# Recognizing a mixed aromatic and acidic surface on a CbrC family protein

A surface that sets aromatic rings beside carboxylates makes competing demands: a binder must cover the nonpolar groups without stranding the polar ones away from water or a partner. Here a 76-residue minibinder faces such a site on a CbrC family protein from Streptomyces. All structures and binding outcomes described are computed predictions, untested by experiment.

Target sequence: MSSELPAFRYHPDPLASGSIRESAETCACCNRATGWIYTATFYTAQEVSGRFCPWCIADGSAAERFAGEFMDSYGLDGVGEEILHEVTRRTPGFHAWQDPHWLVHCHDAAAFVGEVGYSELAAHPEALDQLRQDLRIGGWHDAAQLEQFLTHLGEAATAMLFRCTVCGTHLAYADAS

Starting binder: MSEEHRRLLELFDRGDPTASSKMEALFKRHGSEFDFSKVRKGKPGTVIITSKEGEEVEMPALLFAYNVWAYLKAAQ

Predicted complex (target, then binder):
């Protein structure tokens, strides 16, 4: 049994992240039962009956036909139109609890790695340090409490881990469950 | 408890370094007064929480998630 899934530069493993799952459901865009379905959010003003296969995401046909996006464009202003459209129209989104957004680095969109807890995040100390600093800047000034929050990622909250597509560094933001 | 919670949020917004730990203590004492089925999104990065008496408070979403977790842990 081989994977035939399209390659997604900014979401390289949508099976591991859970954004794409095996399914007998027919694609609402191409009307084929391709064996795979996108399970996260699609933002549109139109009513869409059903969900999309990964191929209709990758070639942009789902976003075009239904005038929608798989992720909000907030934070993508600085990457240029081609990257913006690839992330929002031709890349599977990911499951999030509150404020899903795509991280950027080195003037490119970062690649979404997955939703992780503390032990996986701590294997990327540059991402953990960057997240800690972001939370301190956002007002979390009690250092002991902040460290307890970080060490319990995977319980009350989770981290959305990204990897820079240019330099390979890791980035993260926290999402509340 | 809404008045104390709003005051602590004002201190947090001004950068008071003790505000978040004081909110944790408040949640541990009074967490049963919230109706967690009525949590909704507020401004970006915030949630609006509702007491069982119907009072609404807006707070940072991650701080809320931590406070609920800490409250539930203390009840074990």
């Amino acid at each position: 049994m081989s994977s035939e899934l399209p390659a997604f530069r900014y979401h390289p493993d949508p099976l591991a992240s859970g954004s794409i799952r095996e399914s007998a459901e027919t694609c609402a865009c191409c009307n084929r039962a391709t064996g795979w379905i996108y399970t996260a959010t699609f933002y549109t003003a139109q009513e869409v009956s059903g969900r999309f296969c990964p191929w209709c995401i990758a070639d942009g046909s789902a976003a075009e036909r239904f005038a929608g996006e798989f992720m909000d464009s907030y934070g993508l202003d600085g990457v240029g139109e081609e990257i913006l459209h690839e992330v929002t129209r031709r890349t599977p989104g990911f499951h999030a609890w509150q404020d899903p957004h795509w991280l950027v680095h080195c003037h490119d969109a970062a690649a979404f790695v997955g939703e992780v807890g503390y032990s996986e995040l701590a294997a990327h100390p540059e991402a953990l340090d960057q997240l800690r600093q972001d939370l301190r800047i956002g007002g979390w000034h009690d250092a002991a409490q902040l460290e307890q929050f970080l060490t319990h990622l995977g319980e009350a909250a989770t981290a959305m881990l990204f990897r820079c597509t240019v330099c390979g560094t890791h980035l993260a933001y926290a999402d509340a469950s | 408890m809404s008045e104390e919670h709003r005051r602590l949020l004002e201190l947090f917004d001004r950068g008071d370094p003790t505000a978040s730990s004081k909110m944790e203590a408040l949640f541990k004492r009074h967490g049963s007064e919230f109706d967690f089925s009525k949590v909704r999104k507020g401004k970006p990065g915030t949630v609006i929480i509702t007491s069982k008496e119907g009072e609404e408070v807006e707070m940072p979403a991650l701080l809320f998630a931590y406070n609920v977790w800490a409250y539930l842990k203390a009840a074990q």

The binder's third helix lays Leu62, Tyr66 and Trp69 across a patch that includes the target's Trp140, Phe149 and His152. From its second helix, Ser20 and Glu24 hydrogen-bond to target Gln145. Each mutant is made from, and compared with, the working design, meaning the best binder so far.

## The loop facing the acidic edge

With Pro44Arg, predicted affinity rises sharply. The proline, in a binder loop, has no lasting contact with the target. Arginine forms a salt bridge with target Asp72, lies against Tyr74 and Asp99, and hydrogen-bonds to the Asp99 backbone. Its reach and positive charge appear well matched to this acidic edge. Elsewhere, binder Ser21 gains a hydrogen bond to target Asp142, while binder Lys41 leaves target Gln98. The mutant becomes the working design.

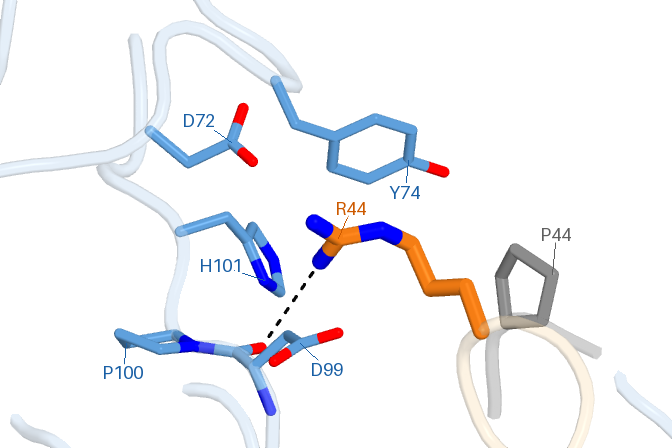
Pro44Arg near target Asp72, Tyr74 and Asp99, with the old side chain in gray, the new in orange and target residues in blue. Throughout, dashed lines are the polar contacts of just the one model drawn; a bond that most other predictions lack is treated as absent in the text.

Gly15Asn + Arg44Tyr is predicted to bind far more weakly, and no reliable complex emerges. Binder Gly15 only grazes target His141, whereas Arg44 holds a salt bridge that neutral tyrosine cannot reproduce. That loss is a plausible cause, although replacing a loop glycine may also strain the backbone.

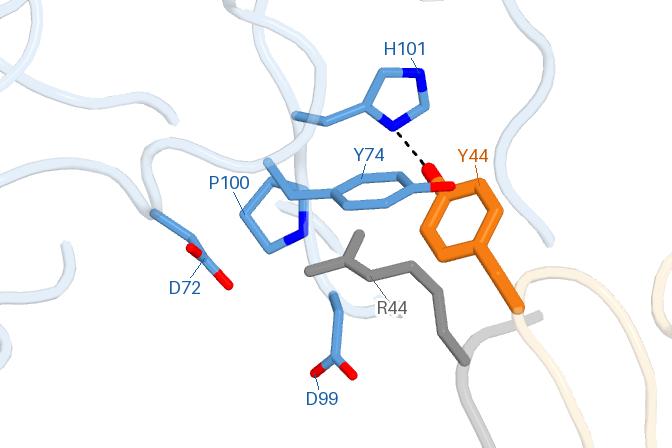
Arg44Tyr beside target Asp72, Tyr74 and Asp99.

## The third helix and the aromatic patch

Asp16Leu + Tyr66His lowers predicted affinity greatly, leaving the binder's placement uncertain. Binder Asp16 is marginal to the interface, but Tyr66 rests against target Trp140, Gln145, Gln148 and Phe149. A smaller, more polar imidazole may cover that patch poorly.

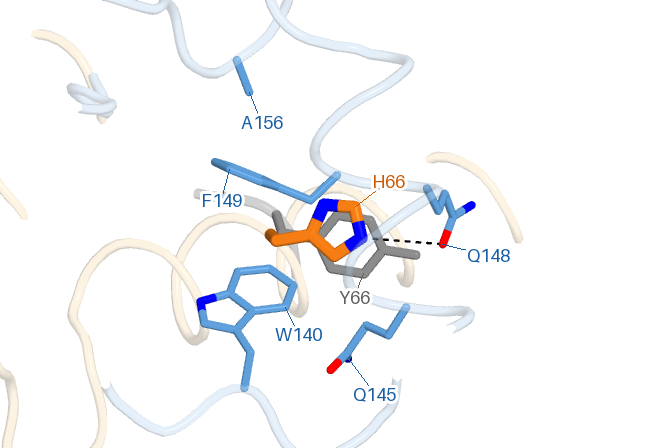
Tyr66His among target Trp140, Gln145, Gln148 and Phe149.

For Leu62Val + Ala65Lys, predicted affinity falls steeply, with no dependable binding mode. In the working design, Leu62 meets target Phe149 and the stretch from Ala174 to Ala176, while binder Ala65 sits against target Ala156. Valine may be too short for the first site, or lysine too bulky for the second.

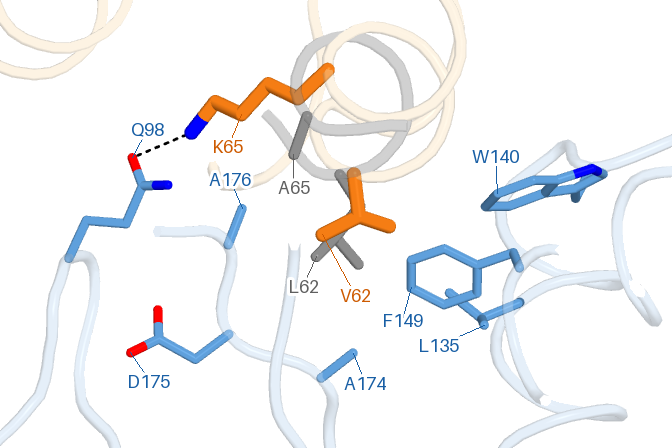
Leu62Val + Ala65Lys with target Trp140, Phe149 and Ala174 to Ala176.

Ser21Leu + Tyr66Leu is expected to bind much more weakly, and cannot be placed with confidence. Leucine lacks both the hydroxyl that Ser21 can offer target Asp142 and the flat ring that Tyr66 presents to the aromatic patch. Either loss could matter.

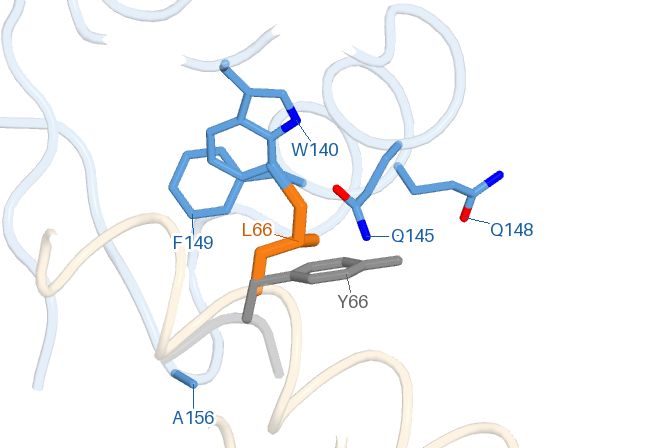
Tyr66Leu facing target Trp140, Gln145 and Phe149.

Thr18Asp + Tyr66Trp raises predicted affinity. Tryptophan keeps the tyrosine's partners and extends to target His152 and Ala156, although binder Ala65 loosens its contact with that alanine and binder Trp69 loses a hydrogen bond to target Glu155. Position 18, in the binder's second helix, has no persistent contact in either form. The broader indole is an attractive explanation, but neither change is tested alone. Both enter the working design.

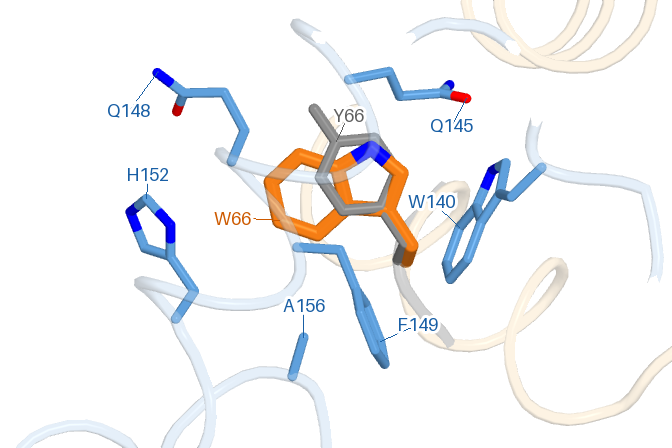
Tyr66Trp with target Trp140, Phe149, His152 and Ala156.

With Thr46Val + Leu62Met, predicted affinity drops sharply. Methionine retains the leucine's partners and adds target Leu135 and Trp140, while valine, in the binder's second strand, gives up a faint contact with target Gln98. These contacts do not explain the drop. Ordering a flexible methionine may carry a cost, and touching more residues need not mean fitting better.

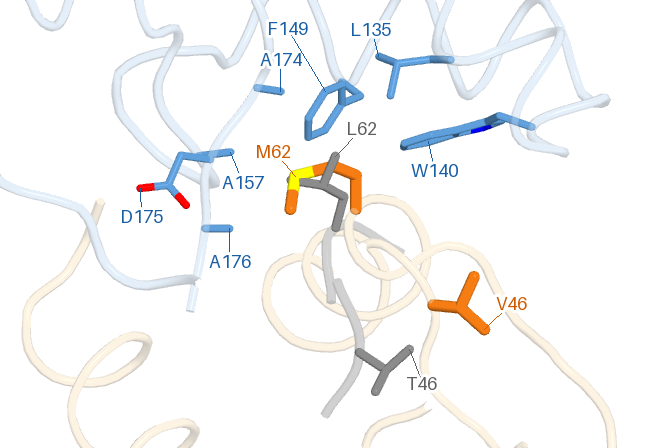
Thr46Val + Leu62Met, shown with target Leu135, Trp140, Phe149 and Ala174 to Ala176.

## Polar anchors and neighboring nonpolar contacts

Arg44Val + Ala61Leu is predicted to bind far more weakly, with no well-defined complex. Valine cannot supply the arginine's salt bridge to target Asp72 or its hydrogen bond to the Asp99 backbone. Leucine may also crowd target Gln98, which the small Ala61 of the binder's third helix already touches.

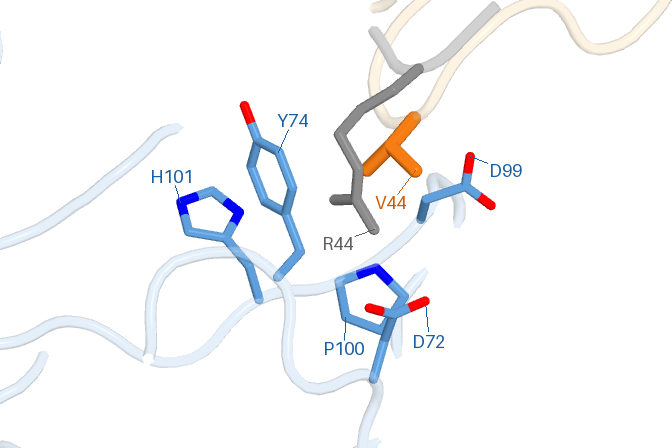
Arg44Val, superimposed on the earlier design's pose, near target Asp72, Tyr74 and Asp99.

Ser20Leu alone brings a large fall in predicted affinity, and the binding geometry becomes uncertain. The serine hydrogen-bonds to target Gln145 through both backbone and side chain. Leucine removes the hydroxyl and adds bulk, probably preventing the close approach that these bonds require.

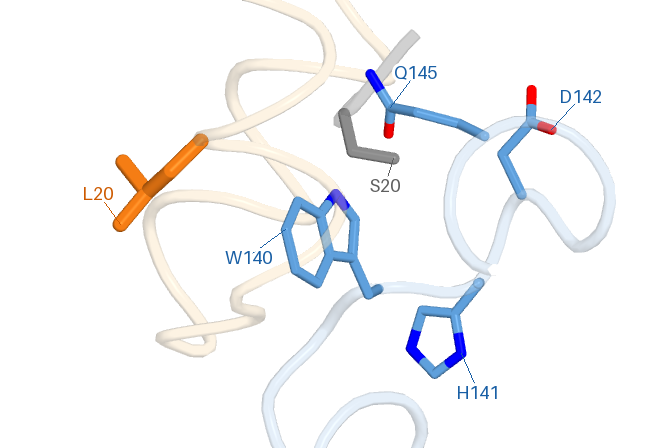
Ser20Leu, overlaid on the earlier design's pose, beside target Asp142 and Gln145.

Glu24Asn + Leu62Tyr also weakens predicted binding greatly and yields no trustworthy arrangement. Asparagine may be too short to keep the glutamate's hydrogen bond to target Gln145, and a rigid phenol may not fit the leucine's place beside target Phe149.

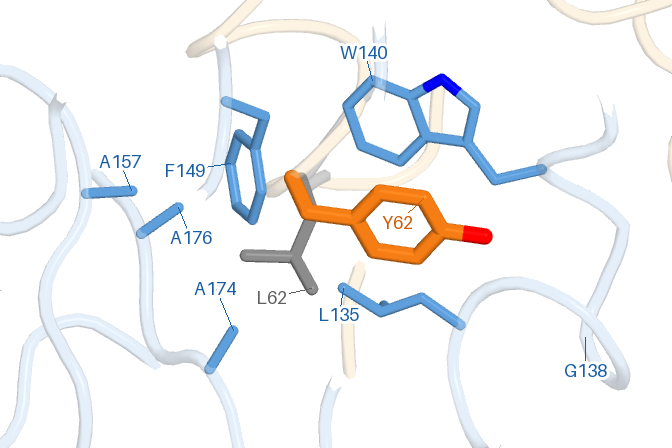
Leu62Tyr among target Leu135, Trp140, Phe149 and Ala176.

At the same positions, Glu24Met + Leu62Glu is modelled as binding much more weakly, again without a settled orientation. Methionine is a poor hydrogen-bond partner for target Gln145, and glutamate would bring a charge into the leucine's largely nonpolar surroundings, near target Asp175. Both changes seem chemically mismatched.

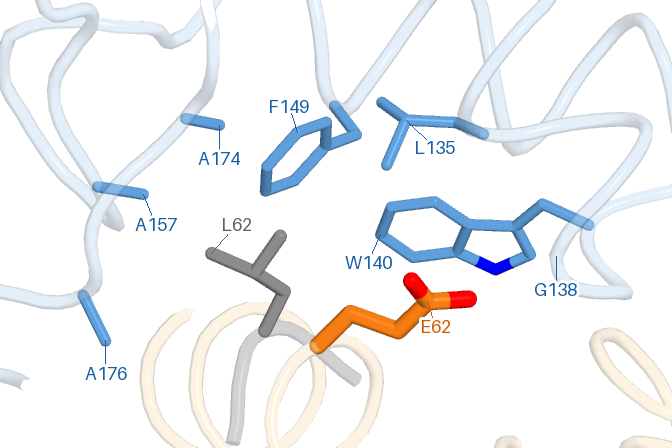
Leu62Glu, placed on the earlier design's pose, with target Leu135, Trp140 and Phe149.

For Asp16Thr + Arg44Thr, predicted affinity falls far below that of the working design, and the complex is unresolved. Binder Asp16 merely brushes target His141, so suspicion rests more on position 44, where threonine has neither the length nor the charge to pair with target Asp72.

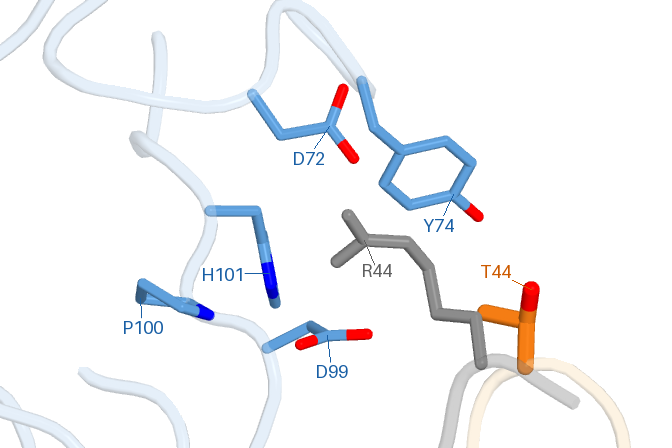
Arg44Thr near target Asp72, Tyr74 and Asp99.

Leu62Ala + Ala65Lys causes a steep loss of predicted affinity, with no secure placement. Alanine removes most of the side chain that meets target Phe149, and lysine must fit where binder Ala65 lightly touches target Ala156 and Ala176. Since Ala65Lys accompanies both shortenings of Leu62, their effects cannot be separated.

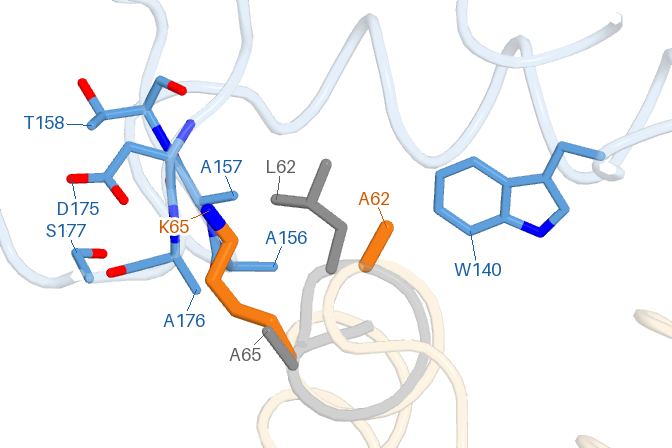
Leu62Ala + Ala65Lys, superimposed on the earlier design's pose, near target Trp140, Ala156 and Ala176.

## The rim and the helix it surrounds

Phe12Leu is predicted to bind much more weakly. From the binder's first helix, phenylalanine rests on target Gly139 and Trp140, whereas leucine keeps no stable contact. As the only change, it suggests that the ring's reach and flat face are needed to engage this target loop.

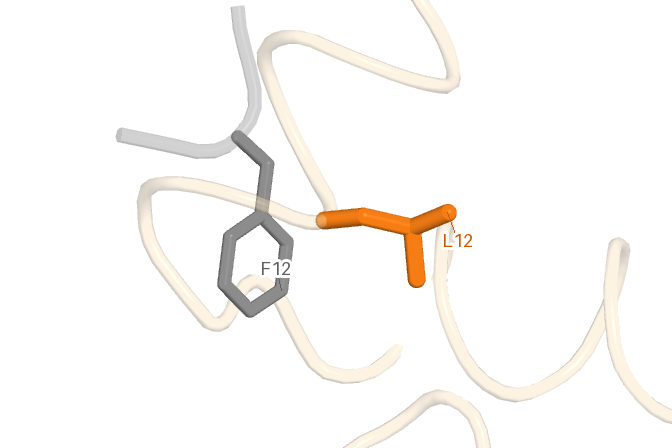
Phe12Leu, with the old binder overlaid on the new pose and no target residue near enough to be drawn.

Ser2Val + Val68Arg is predicted to bind more tightly. Position 2, in the binder's first helix, has no regular target partner before or after. In the third helix, Val68 likewise has none, and arginine just reaches target Ser177. So faint a contact explains little, though added positive charge may suit the acidic target. Both changes are carried forward.

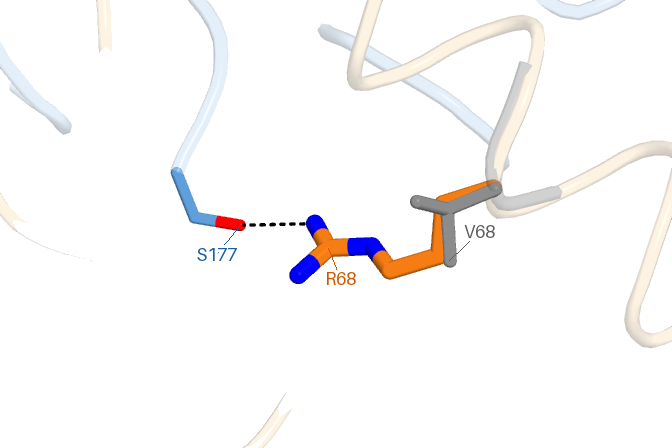
Val68Arg beside target Ser177.

With Leu63Val + Trp66Ile, predicted affinity falls heavily and no convincing complex remains. Binder Leu63 leans on target Trp140, and binder Trp66 spans the patch from that residue to His152 and Ala156. The smaller, β-branched replacements would probably cover less surface and may also destabilize the helix.

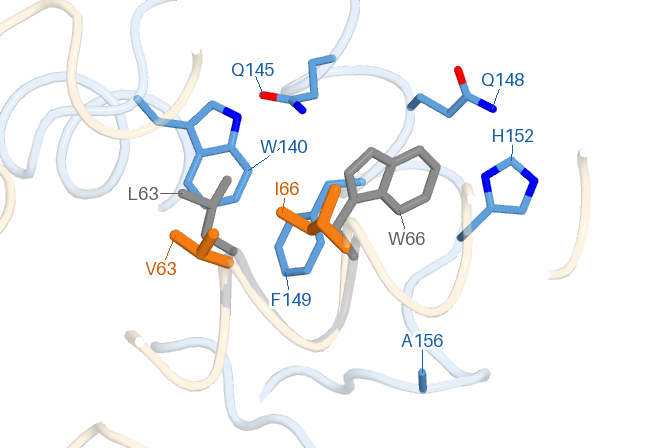
Leu63Val + Trp66Ile facing target Trp140, Phe149 and His152.

Gly45Asp + Lys73Glu leaves predicted affinity essentially unchanged. Neither the binder's loop position 45 nor its helical position 73 engages the target consistently, before or after. The added negative charge is tolerated, which argues against net charge alone governing recognition. The working design stays as it is.

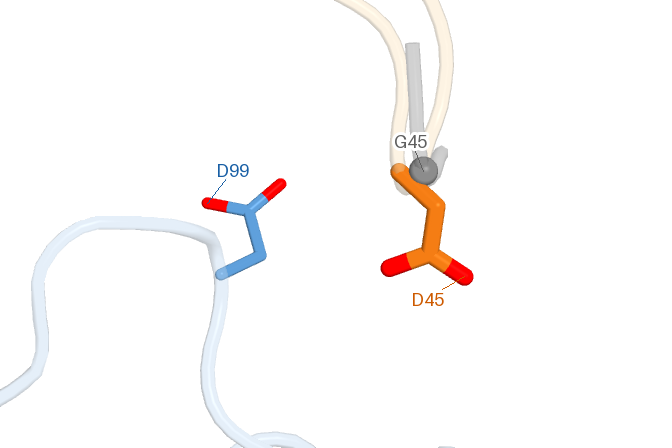
Gly45Asp with target Asp99.

Leu11Glu + Asn67Tyr lowers predicted affinity and is set aside. Binder position 11 makes no sustained contact in either form, and tyrosine, like the asparagine, only skims target Gln145. The contacts offer no explanation, though the binder's own helical packing might be disturbed.

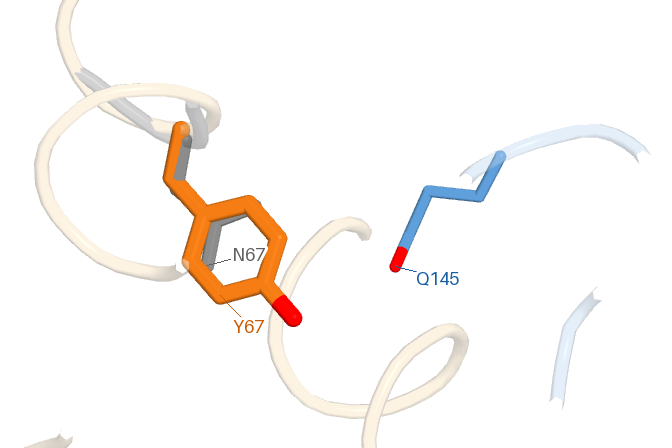
Asn67Tyr near target Gln145.

## The interface as a whole

The best design combines Ser2Val + Thr18Asp + Pro44Arg + Tyr66Trp + Val68Arg. It is predicted to bind far more tightly than the starting binder, through a confidently modelled interface.

Final sequence: MVEEHRRLLELFDRGDPDASSKMEALFKRHGSEFDFSKVRKGKRGTVIITSKEGEEVEMPALLFAWNRWAYLKAAQ

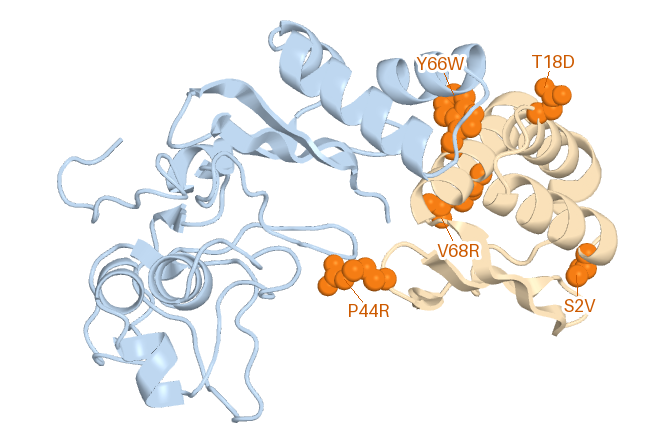
The whole final complex, with the target in pale blue, the binder in pale orange and side chains that differ from the start as orange spheres.

The predictions favor a binder with a broad nonpolar center. Its Trp66 covers the target's Trp140, Phe149 and His152, flanked by binder Leu63 and Trp69, while binder Phe12 supplies a ring for the target loop at Gly139. Leucine appears to suit binder position 62: mutants with shorter, more flexible, aromatic or charged replacements all fare much worse, although each carries a second change.

Around that center, the predictions favor well-placed polar groups: a long, cationic Arg44 for target Asp72, and a small, hydrogen-bonding Ser20 for target Gln145. In the final model, binder Glu24, Ser21 and Lys41 add links to target Gln145, Asp142 and Asp99, respectively. Single changes give the firmest support for Phe12, Ser20 and Arg44. More tentatively, the paired changes advise against shrinking binder residue 66, replacing Leu62, or putting bulky side chains in place of Ala61 and Ala65.